Researcher: The site on this Escherichia coli ProQ/FINO family protein is a mostly helical surface where aromatic and aliphatic side chains lie among charged ones. A binder has to cover greasy patches while accommodating their polar neighbours.

The target sequence is MSTSLKHKQMMEEVIVFLCSRFPKAFSQERSGIRPLKKDILEDIIHELGHDGFRYPVRRALIYYQTRQHYLLKIIRGKWRRDLYGNRIALITQCEKDYAQKKLDNIIASKRLKNNQKHPPQSS

The starting minibinder, 67 residues long, is MVEKALLEAFKKYKIDDPEFKAKLVEYVNAYLEKNKDRKISKKELRLVMAMLIDGLEYEMEKKKKKQ

Backbone model:
């Protein structure tokens, strides 16, 4: 199994774990996704109690925070929340602009890949 | 059982290096101590071990590059 595929499977399992352990911060459901505190990795490592979790958790957080539905919550949202759901910081316009740029790139990339696999049909 | 789960992980991930084994045991025990006040399922323990193995592999690879 390639390193990339192994890490993808791990990221998905870690996300399920984070949703279970910190349900006020993480959700598998689109409606429950909330913008996260910028340094939330440090809070997670503190709660888990060991720095050995840093790399796999960091990788999972990057995956979680770069998905389309998370980016939409940044663009449309107001507050970043900690592990316990408390509002701790406003989302800046600069951060929303950056999230919009990343979202645009995701949408463009999806359309390019779809055109390569399935030629567009008029209907 | 922690000991049984550790032995299963050593076998599954083909972990033979004594230093790696010792660090994994240390990291798992630290996690269990931190979470001694709640029940930890077999499923959670297996994932915790997988995460710590992945982190240790990264840590040990960094060591080799510095050599």
């Amino acid at each position: 199994m390639s390193t990339s595929l192994k890490h993808k499977q791990m990221m998905e399992e870690v996300i399920v774990f984070l949703c279970s352990r910190f349900p006020k911060a993480f959700s598998q459901e689109r409606s429950g996704i909330r913008p996260l505190k910028k340094d939330i990795l440090e809070d997670i490592i503190h709660e888990l109690g060991h720095d050995g979790f840093r790399y796999p958790v960091r990788r999972a957080l990057i995956y979680y925070q770069t998905r389309q539905h998370y980016l939409l919550k940044i663009i449309r949202g107001k507050w970043r929340r900690d592990l316990y759901g408390n509002r701790i910081a406003l989302i800046t316009q600069c951060e929303k602009d950056y999230a919009q740029k990343k979202l645009d790139n995701i949408i463009a990339s999806k359309r390019l890949k779809n055109n390569q696999k399935h030629p567009p049909q008029s209907s | 059982m922690v000991e049984k789960a550790l032995l299963e992980a050593f076998k599954k991930y083909k972990i033979d290096d004594p230093e790696f084994k010792a660090k994994l045991v240390e990291y798992v025990n630290a996690y269990l101590e931190k979470n001694k006040d709640r029940k930890i399922s077999k499923k959670e323990l297996r994932l915790v071990m997988a995460m710590l193995i992945d982190g240790l592999e990264y840590e040990m690879e960094k060591k080799k590059k510095k050599q």

How does it sit?

Modeller: Nothing here is measured: the structures and all effects on binding are model predictions. The binder's third helix lays Leu47, Val48, Met51 and Leu52 across the surface around target Phe17 and Phe53, and its Asp54 pairs with target Arg59. Its second helix runs past target Leu48, Gly49 and His50. Each variant is compared with the parent, the best design up to that point.

Researcher: What happens with A30Q, Y31Q, K34H and A50W together?

Modeller: The variant scores far below the parent. Binder Gln30 hydrogen-bonds to target His50, His34 stays against Gly49, and Trp50 reaches Met10 and Glu13. Gln31 exchanges the tyrosine's packing on target Leu48 for a backbone hydrogen bond, and binder Asn35 and Arg38 let go of target Arg21. Those losses may outweigh the gains, but no mutation can be singled out.

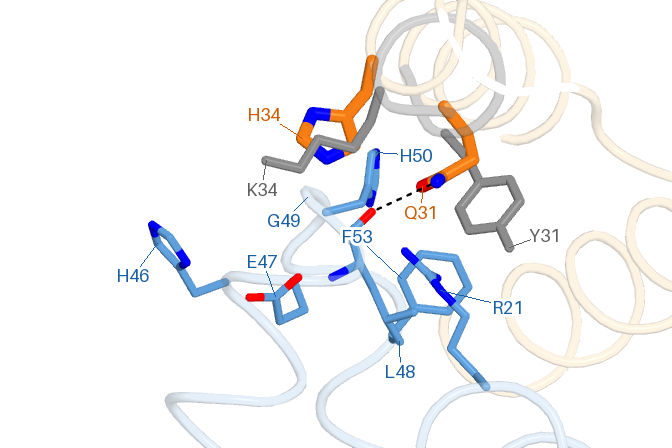
Y31Q and K34H near target Leu48, Gly49 and Phe53, with old side chains gray, new ones orange and target residues blue. Only one of the repeated predictions is pictured each time, with dashes for its possible hydrogen bonds; the text goes by what most predictions agree on, which may be fewer bonds.

Researcher: And M51D, in the third helix?

Modeller: It is predicted to be severely damaging, and no reliable pose emerges. Binder Met51 lies against target Val14, Phe17, Phe53 and Pro56. Aspartate probably fails there because it is short and brings a charge into nonpolar surroundings.

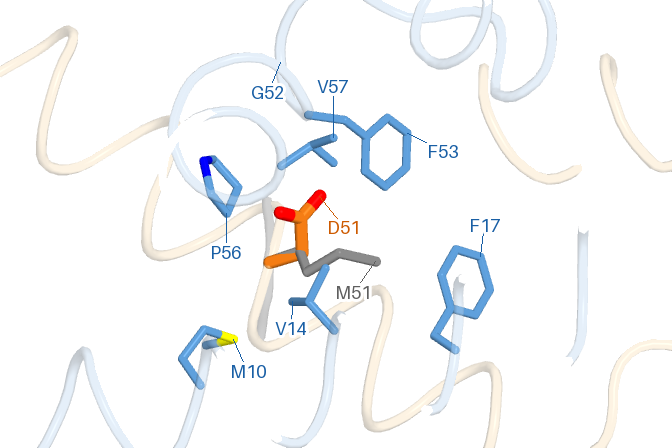
M51D, laid onto the parent's pose, among target Val14, Phe17, Phe53 and Pro56.

Researcher: What about Y31R, A50I and D54Y?

Modeller: By the model, this variant is far less likely to bind. It has no dependable pose, so there are no new contacts to interpret. It gives up both the binder ring on target Leu48 and Phe53 and the carboxylate paired with Arg59, but the cause remains open.

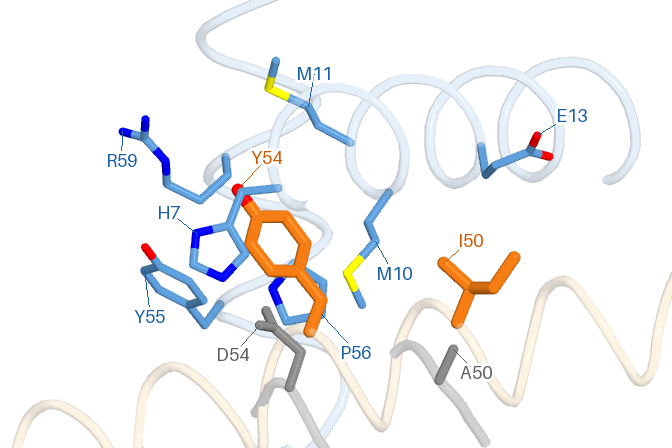
D54Y and A50I near target Met10, Glu13 and Arg59.

Researcher: Suppose the only mutation is A50M.

Modeller: That scores far above the parent and takes its place. Binder Ala50 only grazes target Met10, whereas Met50 packs against Glu13. Binder Val48 also gains target Phe17, and Asp54 gains Tyr55 and Pro56, although binder Glu57 loses its salt bridge to target Lys6. A long, flexible side chain seems to fill spare room and help seat the helix.

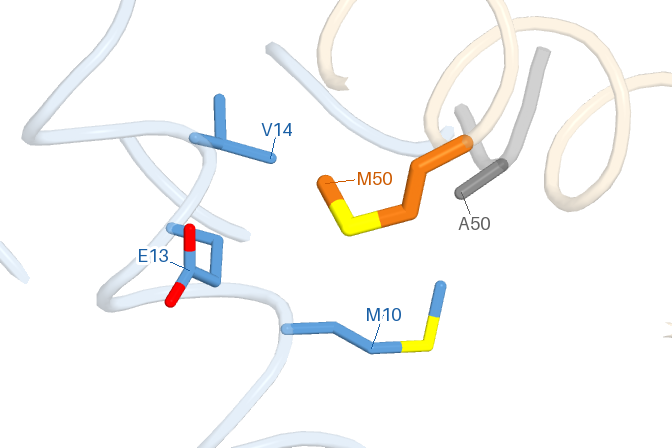
A50M beside target Met10, Glu13 and Val14.

Researcher: Then how does M50S compare?

Modeller: It is predicted to destabilize the complex greatly. Binder Ser50 merely brushes target Met10, and Asp54 loses its packing on target Met10 and Pro56. Like alanine, serine appears too short for the space.

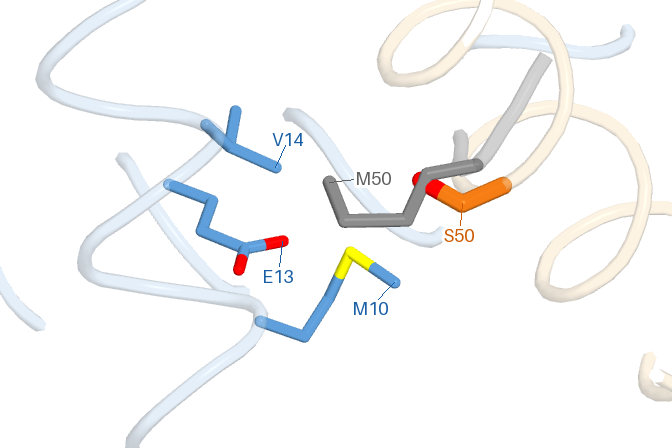
M50S beside target Met10, Glu13 and Val14.

Researcher: Take R38Y, E44L, D54Y and Y58I.

Modeller: The set is predicted to be tolerated, with no real change, so the parent stays. Binder Tyr38, in the loop, rests on target Arg21 without arginine's like charge, and Leu44 moves from target Phe17 to Ser20. Binder Tyr54 keeps the packing but loses the Arg59 salt bridge, while Ile58 still meets target Tyr55. Gains and losses may cancel.

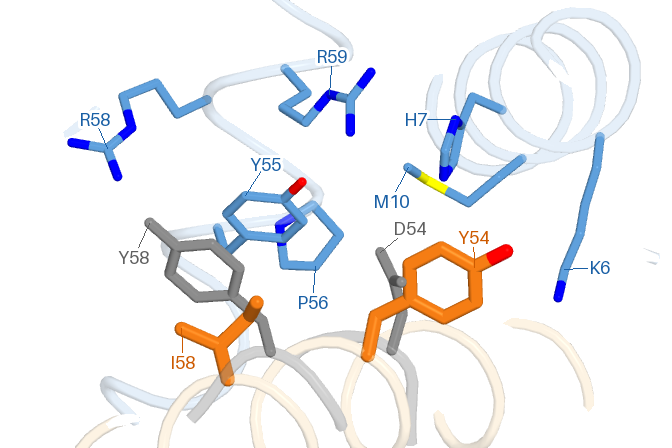
D54Y and Y58I near target Met10, Tyr55, Pro56 and Arg59.

Researcher: How do E44S, M51Q and L52Q fare?

Modeller: They score below the parent, and the binder adopts a different pose. Its Gln51 leaves target Val14 and Phe17 and hydrogen-bonds to the backbone around Gly52. Binder Ser44 loses Phe17, and Gln52 has no lasting contact. Polar groups seem a poor replacement for nonpolar cover on this face.

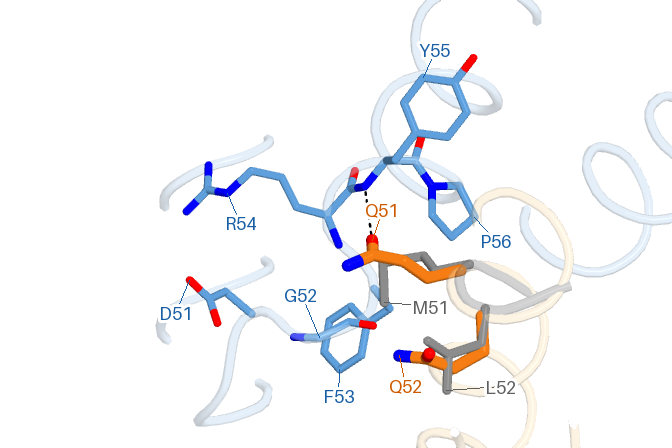
M51Q and L52Q near target Gly52, Phe53 and Tyr55, with the old binder laid onto the new pose.

Researcher: What of R38W, V48L, D54W and Y58F?

Modeller: The variant scores about level with the parent and is not kept. Binder Trp38, Leu48 and Phe58 touch the same target residues as their predecessors. Trp54 spreads onto target His7, Met11 and Val14 but cannot form a salt bridge with Arg59. The broader contact brings no net predicted benefit.

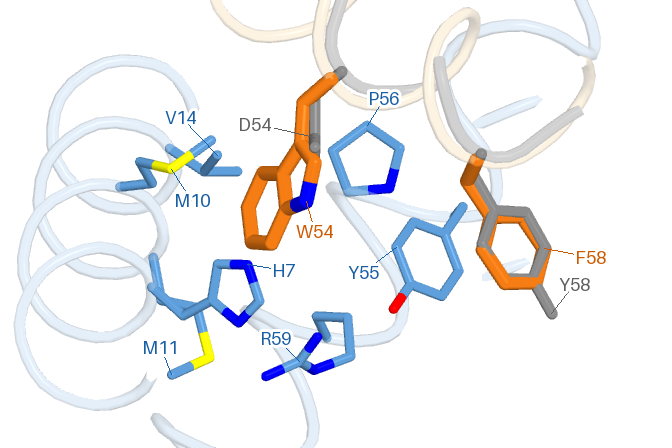
D54W and Y58F near target His7, Met11, Tyr55 and Arg59.

Researcher: And Y31W alone, in the second helix?

Modeller: The model makes it less likely to bind. Binder Trp31 keeps target Phe53 but loses Leu48, and binder Asn35 and Arg38 lose target Arg21. The larger ring probably fits poorly enough to disturb its neighbours.

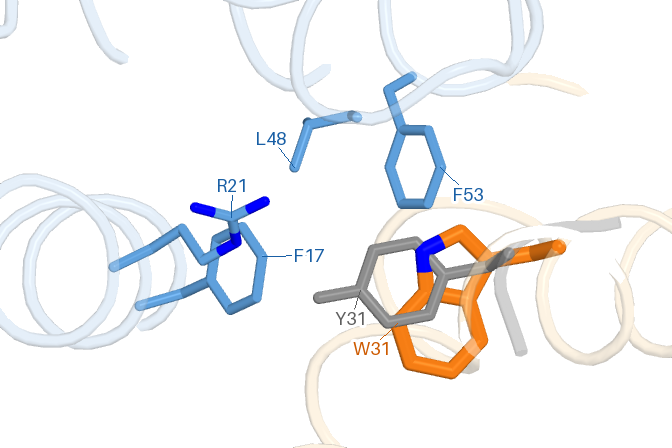
Y31W near target Arg21, Leu48 and Phe53.

Researcher: Consider A30T, L47K, M50R and D54E.

Modeller: Together they are predicted to be damaging. Binder Thr30 packs on target His50, Glu54 preserves the Arg59 pairing, and Arg50 forms a salt bridge with target Glu13. However, neither Lys47 nor Arg50 retains the earlier packing on Glu13. That nonpolar contact may be worth more than the new ion pair.

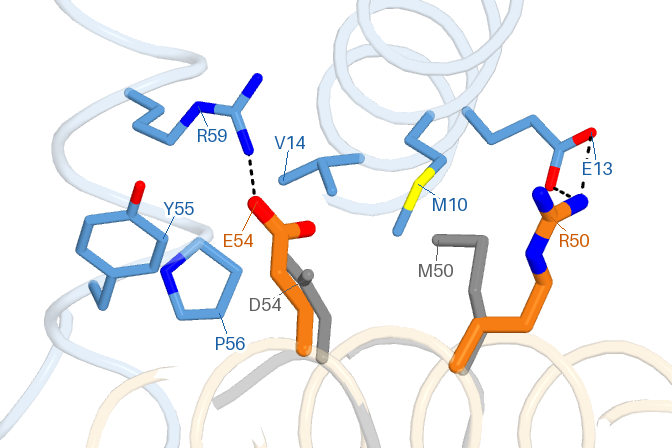
D54E and M50R near target Met10, Glu13 and Arg59.

Researcher: What do A30E, Y31F and M51D give?

Modeller: A variant that scores far below the parent and cannot be placed with confidence. Aspartate at binder position 51 has already had that effect alone, so it is the likely cause, and we learn little about the other mutations.

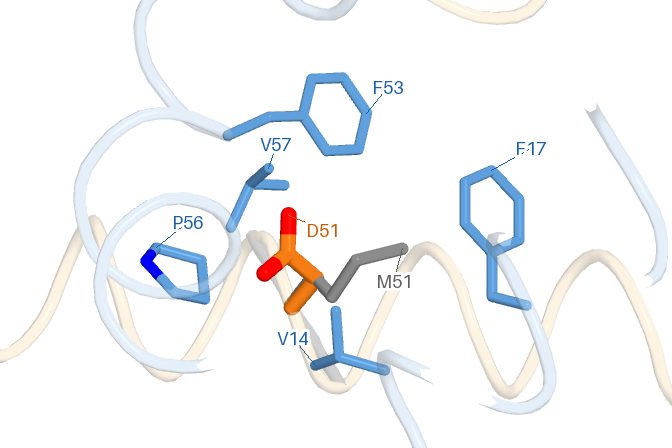
M51D, laid onto the parent's pose, facing target Val14, Phe17 and Phe53.

Researcher: How about Y58M, further along the third helix?

Modeller: It is predicted to destabilize the complex. Binder Met58 still packs on target Tyr55, but Asp54 no longer does. A flexible chain may cover that ring less well than tyrosine, though the contacts offer little explanation.

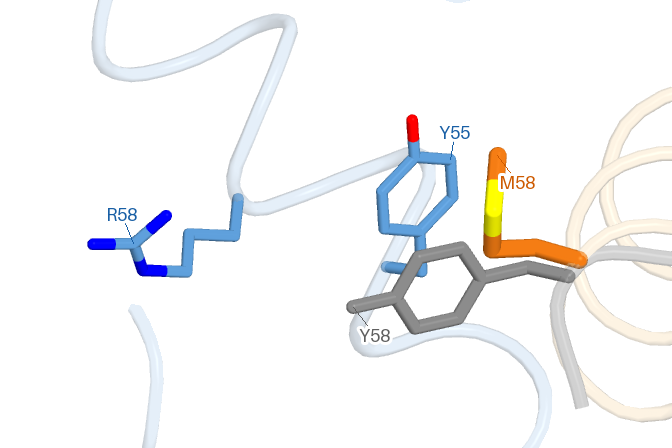
Y58M beside target Tyr55 and Arg58.

Researcher: And Y31F with N35Q and Y58H?

Modeller: This variant is more likely to bind, by the model, and becomes the parent. Binder Phe31 keeps target Leu48 and Phe53 without a hydroxyl, and His58 stays on Tyr55. The longer Gln35 keeps the hydrogen bond to target Arg21 and adds another to the Glu47 backbone, while binder Lys34 gains target Leu48. Closer engagement of the second helix is a plausible reason, but the credit belongs to the set.

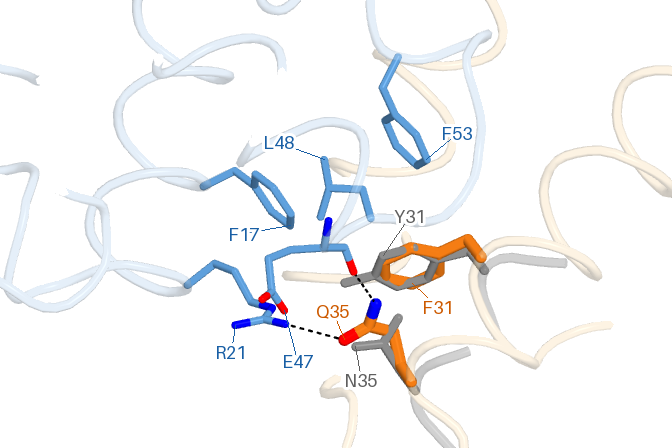
Y31F and N35Q near target Arg21, Glu47, Leu48 and Phe53.

Researcher: What comes of E44M, L47I, V48D and D54W?

Modeller: The predicted damage is large. Binder Met44 adds target Ser20, and Trp54 packs widely in place of the salt bridge, but Ile47 loses Glu13 and Asp48 hardly reaches Phe17 and Phe53. The second helix sheds contacts too. A charge beside those target rings is my main suspect, though it is not isolated.

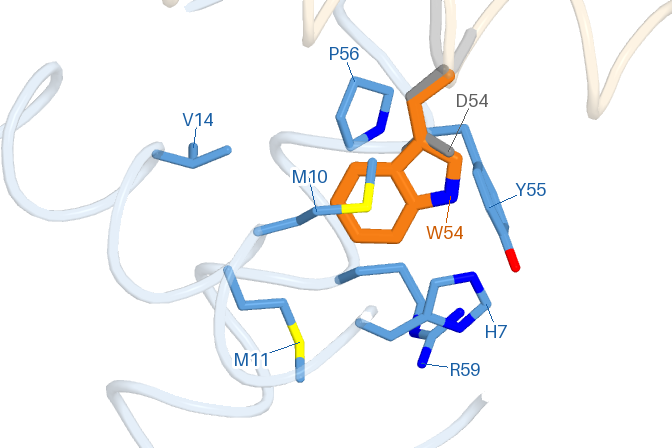
D54W near target His7, Met10, Tyr55 and Arg59.

Researcher: What about K4E, K34R, K43R and M51I?

Modeller: They are predicted to be advantageous, and all carry forward into a new parent. Binder Arg34 keeps the lysine's packing and adds a salt bridge to target Glu47 and a hydrogen bond to the His46 backbone, which may explain the gain. Binder Ile51 covers the same nonpolar patch as methionine, and Asp54 slips off target Tyr55. Binder Glu4, in the first helix, makes no persistent contact, and Arg43 still only skims target Val16.

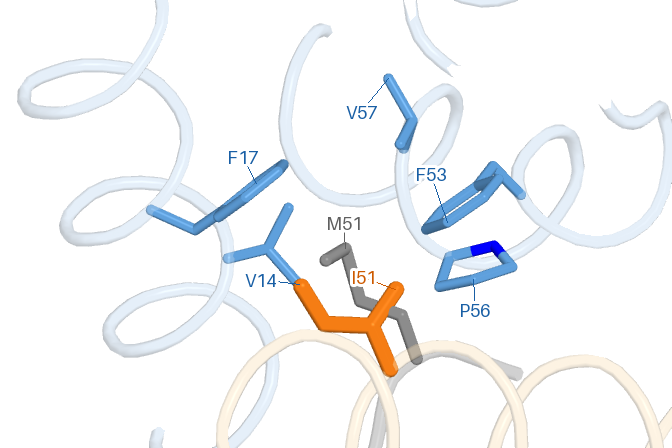
M51I among target Val14, Phe17, Phe53 and Pro56.

Researcher: Suppose we have F31A, Q35L and D54A.

Modeller: That scores below the parent. Binder Ala31 loses target Leu48, Leu35 cannot make the glutamine's hydrogen bonds, and Ala54 cannot pair with target Arg59. Binder Arg34 also parts from target Glu47. New polar contacts from binder Glu44 to target Ser20 and Arg21 apparently do not compensate.

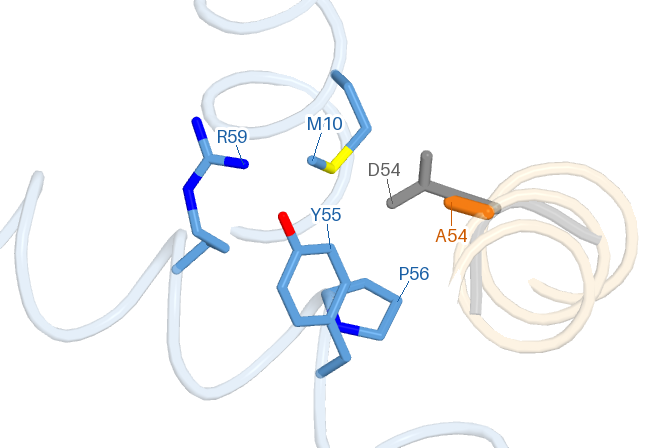
D54A near target Met10, Pro56 and Arg59.

Researcher: And R38Q, E44R and H58M?

Modeller: The complex is predicted to be strongly destabilized. Binder Gln38 nearly loses target Arg21, while Arg44 hydrogen-bonds to Ser20 but brings its own positive charge close to Arg21. Binder Met58 stays on target Tyr55, and Arg34 loses its Glu47 salt bridge. That loss and the repulsion could both contribute, as could the methionine, which scored below tyrosine earlier.

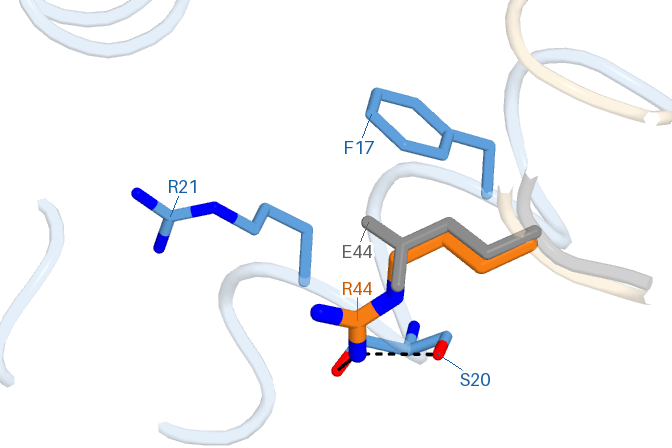
E44R near target Phe17, Ser20 and Arg21.

Researcher: How do R34K, V48L, M50I and H58L do?

Modeller: By the model, the variant is much less likely to bind, with no trustworthy pose. It removes the binder arginine paired with target Glu47 and the methionine on Met10 and Glu13. Both variants with isoleucine at binder position 50 lack a clear pose, but each carries other mutations, so that is only a suspicion.

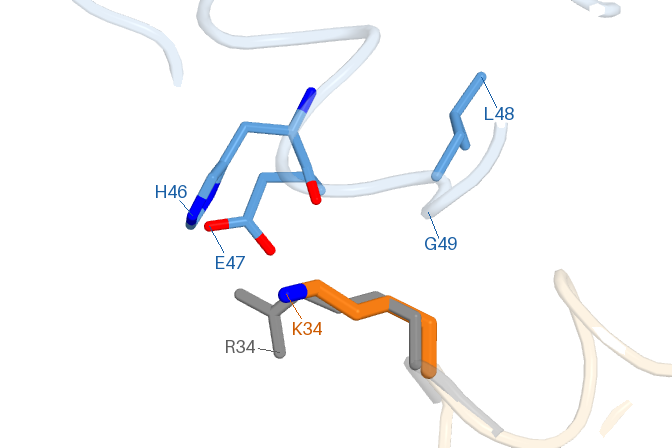
R34K near target His46, Glu47, Leu48 and Gly49.

Researcher: Which design is best overall?

Modeller: The current parent, which combines K4E, Y31F, K34R, N35Q, K43R, A50M, M51I and Y58H. It scores far above the start, and its interface is predicted with confidence.

Its sequence is MVEEALLEAFKKYKIDDPEFKAKLVEYVNAFLERQKDRKISKRELRLVMMILIDGLEHEMEKKKKKQ

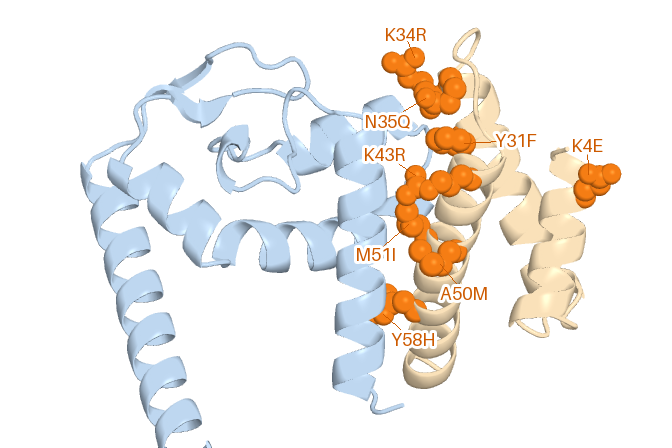
The final complex, with the target pale blue, the binder pale orange and side chains that differ from the start as orange spheres.

Researcher: So what does this target want from a binder?

Modeller: The predictions favor a nonpolar centre: methionine or isoleucine at binder position 51, with Leu47, Val48 and Leu52 around it, covering the patch at target Phe17 and Phe53. Methionine at binder position 50, reaching target Met10 and Glu13, is the clearest single gain. Binder position 31 suits phenylalanine or tyrosine against target Leu48 and Phe53.

At the rim they favor polar partners, although the evidence comes from combined mutations: binder Arg34 for target Glu47, and Gln35 for Arg21 and the nearby backbone. Binder Asp54 pairs with target Arg59, yet an aromatic residue there can be tolerated. Tyrosine or histidine at binder position 58 sits well on target Tyr55.

On the binder, the predictions argue against aspartate at 51, very short side chains at 50, tryptophan at 31 and methionine at 58. Less certainly, they disfavor polar residues elsewhere in the centre and arginine at 44, beside target Arg21.